Side-chain chemistry in a minibinder against a bacterial PilZ domain-containing protein

A helical binder that lies across β-strands and loops has to cover nonpolar side chains while accommodating the polar groups and charges scattered among them. That was the problem posed by this site on a bacterial PilZ domain-containing protein, where leucines and methionines sat alongside amides and arginines.

Target sequence: MNEKRKHSRVDSIYLLNYVHLDKNDKQLMQGMGRTINVSESGIMLETHVAFGENDTVDVVVGLKEDMVTIRGKVIFTRTAESGRYQSGIQFLVIEDASLATLRRYIDAFNALSANA

Starting minibinder, 94 residues: MKLEDLTKEEQKKARKEFEELAKEIEKDLEELFKEVETKSVKELEEKYLKISLKMNELMKKGAPFPDLDETLEKPINLYTKIGNLIVEKDKKEQ

Predicted starting complex, target first:
């Protein structure tokens, strides 16, 4: 019942930069999306451009200067309101150094979402 | 922070700061959009990152307000369009 969270700051939690990659890991597009939900295994991201199923997308995750890039694969994309799209992105291999940052982001996201 | 936790004077100040930052971000995005053709990819990417930090600050300041999502709609869309232009410019310069 009691939450002991000390951190209530919101830095880059709801908005993430993404890089959409081609088959050779070169940038096709970049932009910003909204984090709909996130876990250690993946993220659902809302964007103004659609990703294709099986596309590779890097997401930049973190709080302030503690940022990491995590590569994922688009599992599905669906249309959302007003010309937006929601994509489920499954994270690929996450380096141990990046995992700590991802966990902090998840904790902050969940704390803020429970209050919103 | 919930609005109900603030005095009326604090609510007015918070709303003003939110609106001012939103206008600043729109201005920054419009300027960056115009600069794509003339500035280096490196300079464009530096400004692009700085604007994303301001957009996340707007998210923080706007958390109490019901129009936050609507306020972010145009900036996020324009931000993405600019990002695509920078990527395309970078490809041409390689």
């Amino acid at each position: 019942m009691n939450e002991k969270r000390k951190h209530s700051r919101v830095d880059s939690i709801y908005l993430l930069n993404y890089v959409h990659l081609d088959k050779n890991d070169k940038q096709l597009m970049q932009g910003m999306g909204r984090t709909i939900n996130v876990s250690e295994s993946g993220i659902m991201l809302e964007t103004h451009v659609a990703f294709g199923e099986n596309d590779t997308v890097d997401v930049v995750v973190g709080l302030k200067e503690d940022m990491v890039t995590i590569r994922g694969k688009v599992i599905f994309t669906r249309t959302a309101e007003s010309g937006r799209y929601q994509s489920g992105i499954q994270f690929l291999v996450i380096e141990d150094a990046s995992l700590a940052t991802l966990r902090r982001y998840i904790d902050a996201f969940n704390a803020l979402s429970a209050n919103a | 922070m919930k609005l109900e936790d603030l005095t009326k004077e604090e609510q007015k100040k918070a709303r003003k700061e939110f609106e001012e930052l939103a206008k600043e971000i729109e201005k920054d995005l419009e300027e960056l959009f115009k600069e794509v053709e003339t500035k280096s990819v490196k300079e464009l990417e530096e400004k692009y990152l700085k604007i994303s930090l301001k957009m996340n600050e707007l998210m923080k300041k706007g958390a109490p307000f019901p129009d936050l999502d609507e306020t972010l709609e145009k900036p996020i869309n324009l931000y993405t369009k600019i990002g695509n232009l920078i990527v395309e410019k970078d490809k041409k310069e390689q």

All structures and binding effects described here were computed, and experiments would be needed to confirm them. The starting binder met the target with helices 2 and 3. Each variant was a single change to the current lead, the best design up to that point.

Variant 1. K60E reversed a charge on helix 2, where Lys60 touched target Val10 and lay near the positively charged Arg9. The prediction was that, if K60E was made, the binder would bind the target far better. Glu60 found no lasting partner, but the binder shifted, bringing its Met59 against target Ile13 and its Asn56 away from target Ser12. Relief of charge repulsion was the likely reason for the gain. The change was kept.

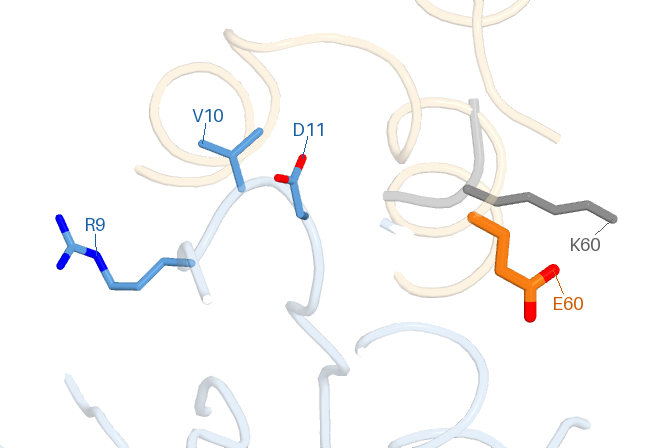
K60E near target Arg9, Val10 and Asp11, with the old side chain gray, the new one orange and target residues blue. The close-ups each come from a single predicted structure, whose polar contacts are dashed; some don't hold up in repeat predictions, and the text doesn't count them.

Variant 2. M59V shortened a helix 2 methionine that rested on target Ile13 and Tyr14. Predicted binding under M59V was improved. Val59 touched target Tyr14 and Leu15, while binder Leu53 reached target Leu63 and Met67, and binder Met55 reached target Leu15. The compact side chain probably let the helix settle closer to these nonpolar residues. The change was carried forward.

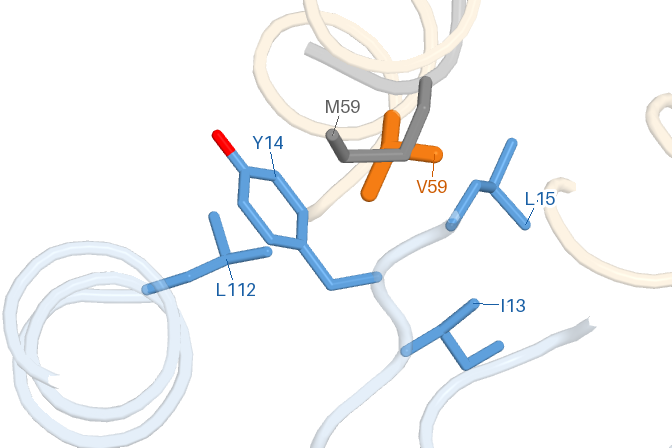
M59V beside target Ile13, Tyr14 and Leu15.

Variant 3. V59F put an aromatic ring at the same position, where valine met target Tyr14 and Leu15. The computed verdict on V59F was a probable large impairment. Phe59 touched target Ser12, Ile13 and Leu15, but binder Leu53 lost target Leu63 and Met67, and binder Asn56 lost target Tyr14. The ring seemed to prop the helix away from the surface, so Val59 stayed.

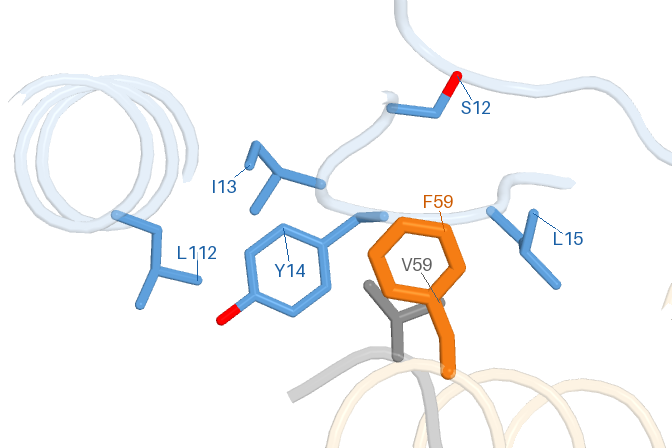
V59F beside target Ser12, Ile13, Tyr14 and Leu15.

Variant 4. L49S placed a small polar residue on helix 2, where leucine leaned on target Met67. Our model suggested that L49S hindered recognition of the target. Ser49 held no persistent contact, and binder Leu53 and Asn56 lost the same packing as in the previous variant. A new hydrogen bond from binder Ser52 to target Asn17 apparently could not repay the loss of nonpolar contact. Leu49 was retained.

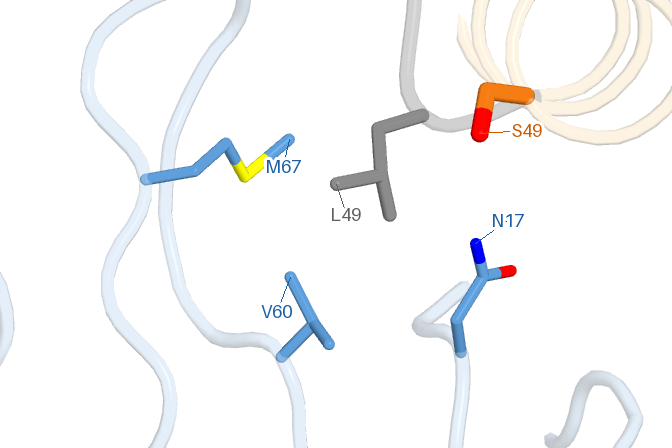
L49S near target Asn17, Val60 and Met67.

Variant 5. S52L enlarged a helix 2 serine that only grazed target Asn17, Met32 and Met67. Carrying S52L, the binder was predicted to bind better than the current lead. Leu52 nestled among target Leu15, Leu16, Met32 and Val60, probably filling a hydrophobic space that serine left open. Binder Asn56 gained contact with target Leu63 and a hydrogen bond to the Gly62 backbone, although binder Ile76 and Asn77 drew away from target His48. The change was kept.

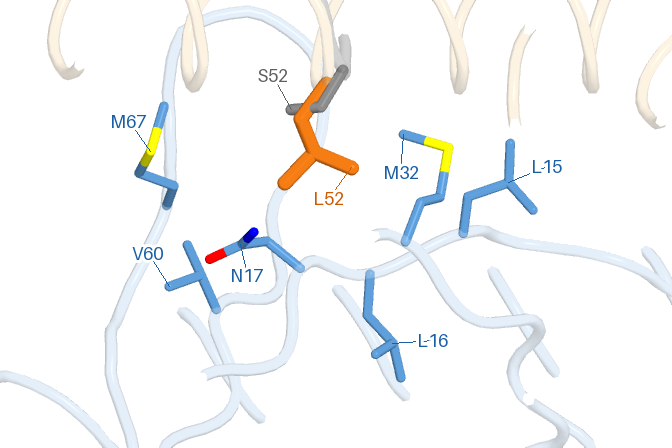
S52L among target Leu15, Leu16, Met32 and Val60.

Variant 6. F33K introduced a charge on helix 1, where phenylalanine had no regular contact with the target. If F33K was made, the binder was expected to bind equally well. Lys33 also stayed off the interface, which probably explained the result, though binder Val59 lost its contact with target Ile13. The change was not kept.

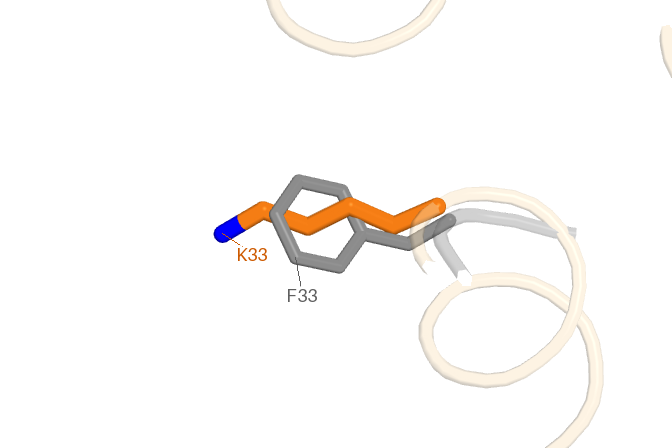
F33K, with no target residue close enough to be drawn.

Variant 7. K91H altered the end of helix 3, where lysine brushed target Gln27 and Leu28. Modelled binding under K91H was preserved. His91 formed a hydrogen bond to the target Gln27 backbone, but at the edge of an interface such a bond may merely replace one to water. Lys91 stayed.

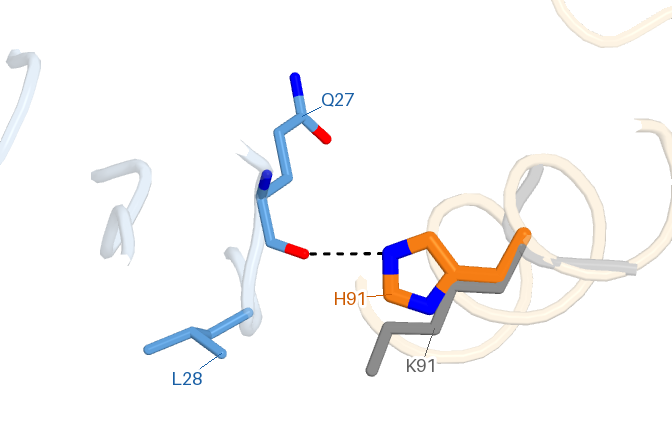
K91H beside target Gln27 and Leu28.

Variant 8. N84M replaced a helix 3 asparagine that touched target Met29 and hydrogen-bonded to the Gln30 backbone. For predicted binding, N84M was a probable wash. Met84 still touched target Met29, but the hydrogen bond disappeared, as did one from the binder's Gly83 backbone to target Gln30. Nonpolar contact may have offset these losses, or the bonds may have been worth little. Asn84 remained.

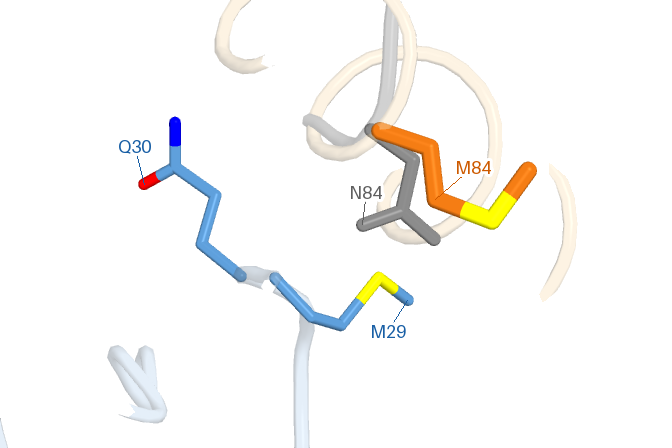
N84M beside target Met29 and Gln30.

Variant 9. K91E reversed the charge of the binder lysine that skimmed target Gln27 and Leu28. Our model suggested that K91E did not affect recognition of the target. Glu91 lay against target Lys26, and binder Val59 lost target Ile13. Charge seemed to matter little at this peripheral position, and the change was set aside.

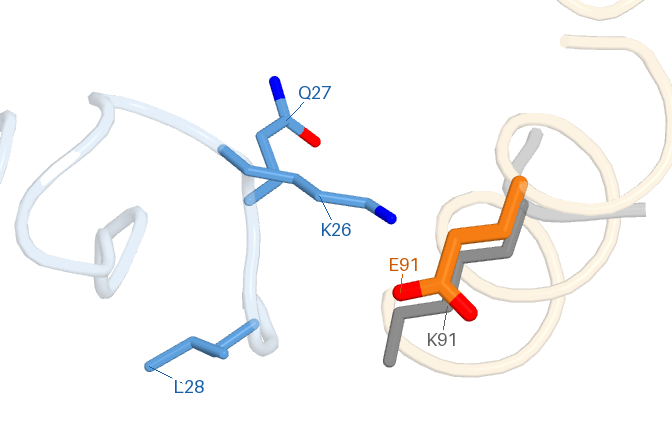
K91E near target Lys26, Gln27 and Leu28.

Variant 10. N84V put a branched nonpolar residue in place of the asparagine that met target Met29 and the Gln30 backbone. Carrying N84V, the binder was predicted to bind like the current lead. Val84 kept the Met29 contact, while the hydrogen bonds from binder positions 83 and 84 to target Gln30 were lost, suggesting that they were dispensable. The current lead stood.

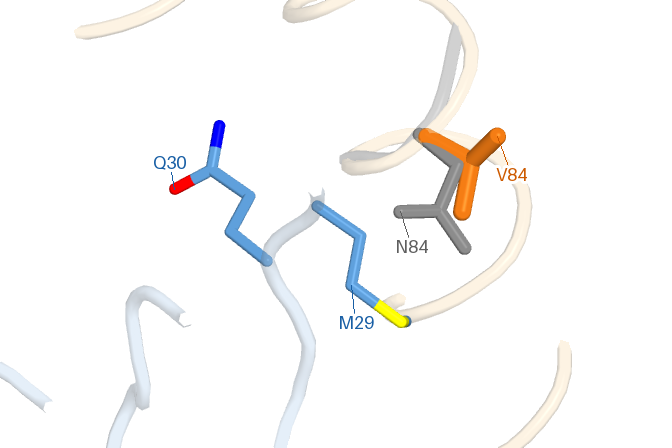
N84V beside target Met29 and Gln30.

Variant 11. A63F added a ring at the end of helix 2, where alanine scarcely reached target Leu112. If A63F was made, the model indicated, the binder would bind about as well as before. Phe63 spread over target Leu112, Asn115 and Ala116. The contacts did not explain why this extra packing brought no gain. Ala63 stayed.

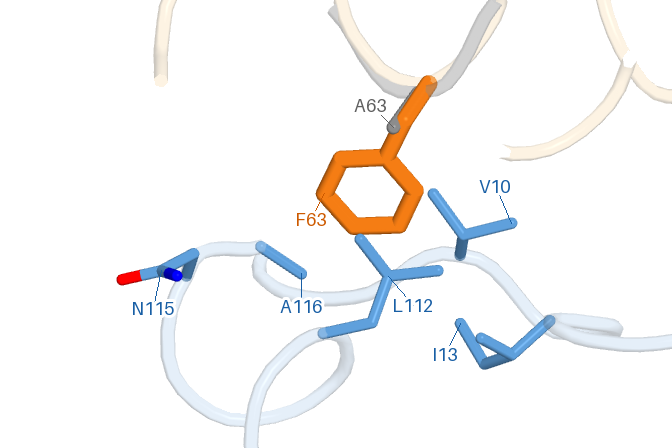
A63F near target Leu112, Asn115 and Ala116.

Variant 12. N56Q lengthened a helix 2 amide by one methylene. Asn56 touched target Tyr14, Leu15 and Leu63 and hydrogen-bonded to the backbones of Leu15 and Gly62. Predicted binding under N56Q was impaired. Gln56 kept those bonds and the Tyr14 contact but no longer fitted against either leucine, while binder Tyr79 gained a hydrogen bond to target Asn17. The shorter amide was probably better able to bond and pack at once, and it was retained.

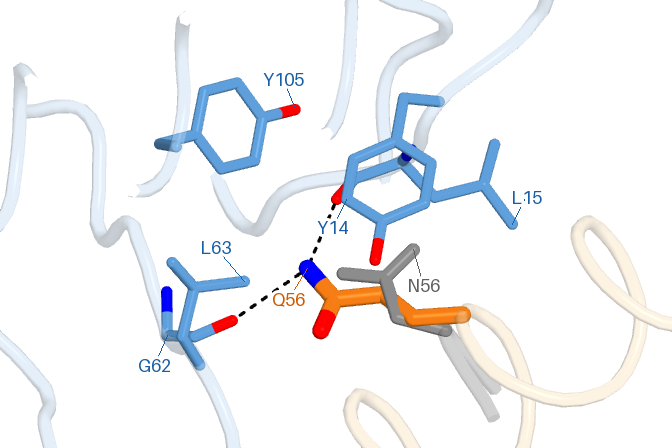
N56Q among target Tyr14, Leu15, Gly62 and Leu63.

Variant 13. N84S shortened the helix 3 residue that rested on target Met29 and bonded to the Gln30 backbone. In the model, N84S was a probable draw. Ser84 made only glancing contact with either residue, and binder Gly83 lost its bond to target Gln30. Even the packing from this position therefore seemed to contribute little. The change was not adopted.

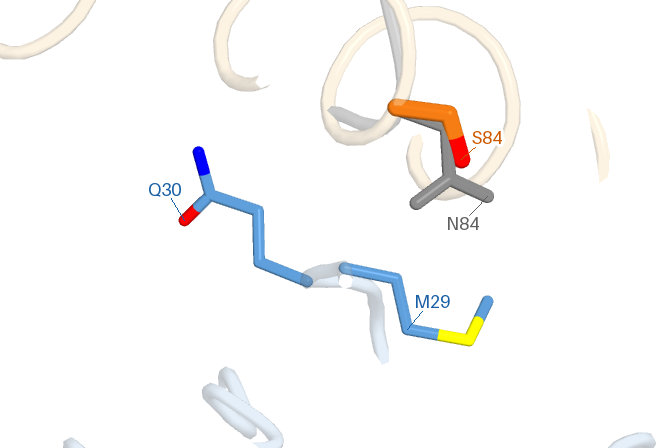
N84S beside target Met29 and Gln30.

Variant 14. V87L extended a helix 3 side chain lying on target Gln27, Met29 and Gln30. Our model suggested that V87L left recognition of the target unchanged. Leu87 had the same partners, so the site apparently had room for either residue. Binder Tyr48 gained a hydrogen bond to target Asn17, while binder Leu49 lost contact with that residue and binder Glu45 lost its bond to target Gln30. Val87 remained.

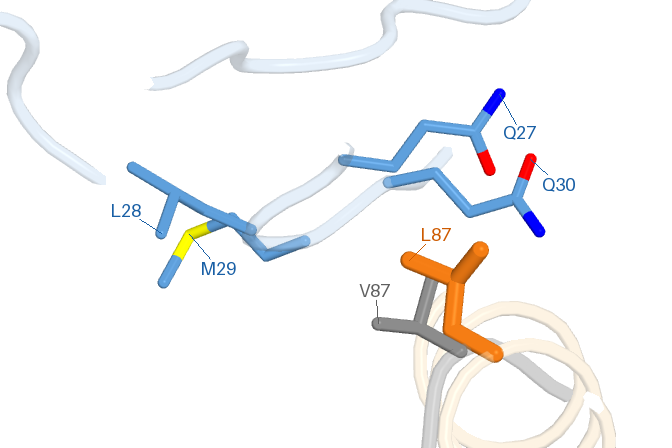
V87L beside target Gln27, Met29 and Gln30.

Variant 15. K91D placed a short acid where binder Lys91 lightly touched target Gln27 and Leu28. Carrying K91D, the binder was expected to bind like the current lead. Asp91 formed a salt bridge with target Lys26, but water probably screened an ion pair so near the rim. The change was not carried forward.

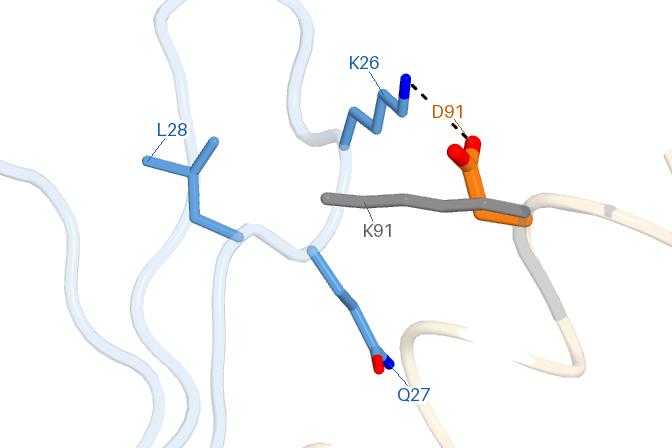
K91D near target Lys26, Gln27 and Leu28.

Variant 16. N77G removed a helix 3 side chain that by now only grazed target His48. If N77G was made, the binder was predicted to bind equally well. Gly77 had no lasting contact with the target, and there had probably been little to lose. Asn77 stayed.

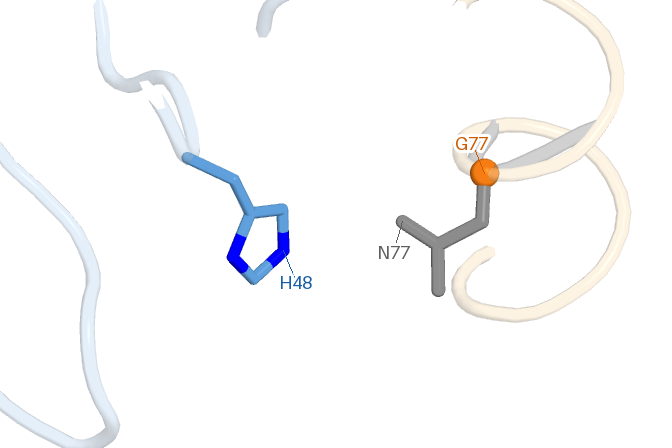
N77G near target His48.

Variant 17. N77K exchanged the same asparagine, just within reach of target His48, for a long cationic residue. Computed binding under N77K was preserved. Lys77 lay against the histidine, but this contact by a flexible side chain apparently added little. The current lead was unchanged.

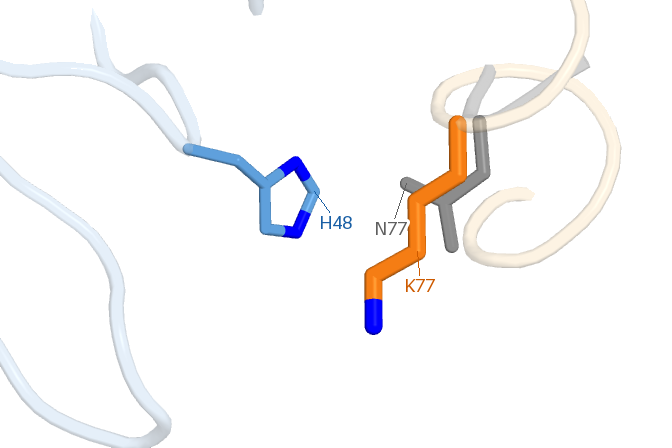
N77K near target His48.

Variant 18. E60D shortened the helix 2 glutamate, which in the current lead touched and hydrogen-bonded to target Tyr14. The prediction for E60D was a probable wash. Asp60 kept both interactions and the negative charge, suggesting that either length served. Glu60 was retained.

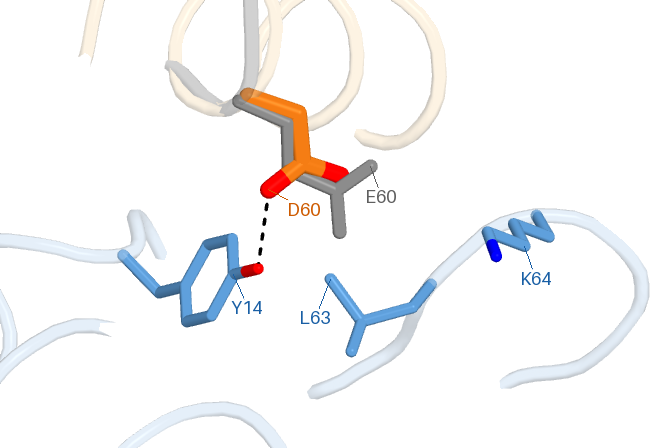
E60D near target Tyr14, Leu63 and Lys64.

Variant 19. E45K reversed a charge early in helix 2, where glutamate hydrogen-bonded to target Gln30. Our model suggested that E45K did not affect recognition of the target. Lys45 gave up the bond and only brushed target Gln27, another sign that bonds to target Gln30 probably counted for little. The change was not kept.

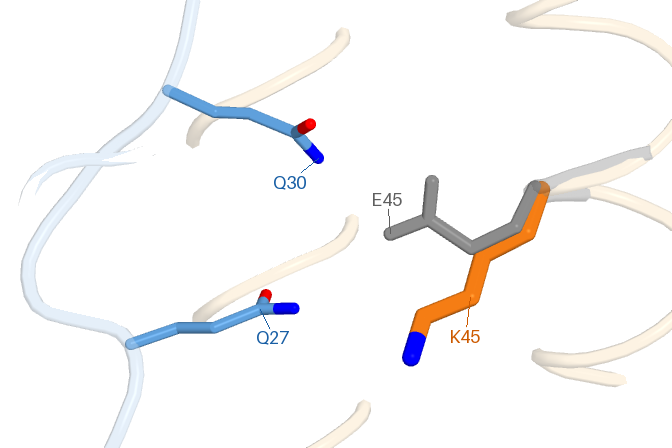
E45K near target Gln27 and Gln30.

The best design overall was variant 5, which combined K60E, M59V and S52L. It was predicted to bind far better than the start, and its interface was modelled with confidence.

Final sequence: MKLEDLTKEEQKKARKEFEELAKEIEKDLEELFKEVETKSVKELEEKYLKILLKMNELVEKGAPFPDLDETLEKPINLYTKIGNLIVEKDKKEQ

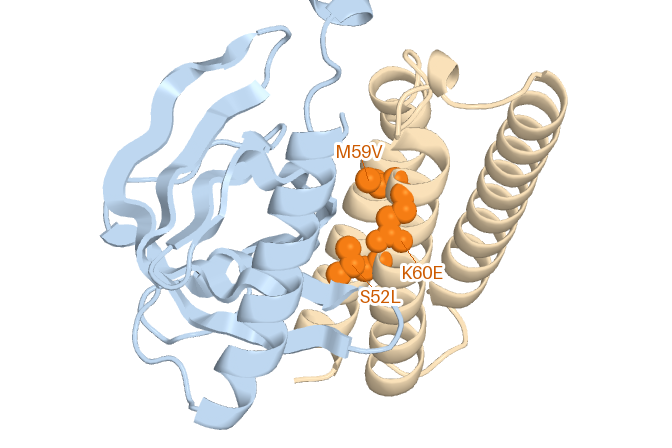
The final complex, with the target pale blue, the binder pale orange and the side chains changed by S52L, M59V and K60E as orange spheres.

The predictions favored a closely seated helix 2 above all. Binder positions 49 and 52 did better with leucine than with serine, and together with Leu53 and Met55 they covered the target's nonpolar patch of Leu15, Met32, Val60, Leu63 and Met67. Binder position 56 favored the short amide of asparagine, which bonded to the target backbone while packing closely. Position 59 favored compact valine, and position 60 did about equally well with either acid.

On helix 3, binder Asp69 and Glu73 paired with target Arg34 and Arg84, and binder Ile76 and Tyr79 covered target Met32, but none of these was varied, so their importance remained untested. Binder positions 33, 45, 63, 77, 84, 87 and 91 tolerated the changes tried without predicted gain, even when new contacts formed. What the predictions counseled against lay on helix 2: a positive charge at 60 near target Arg9, a bulky residue at 59, a longer amide at 56, and a small polar side chain at 49 or 52.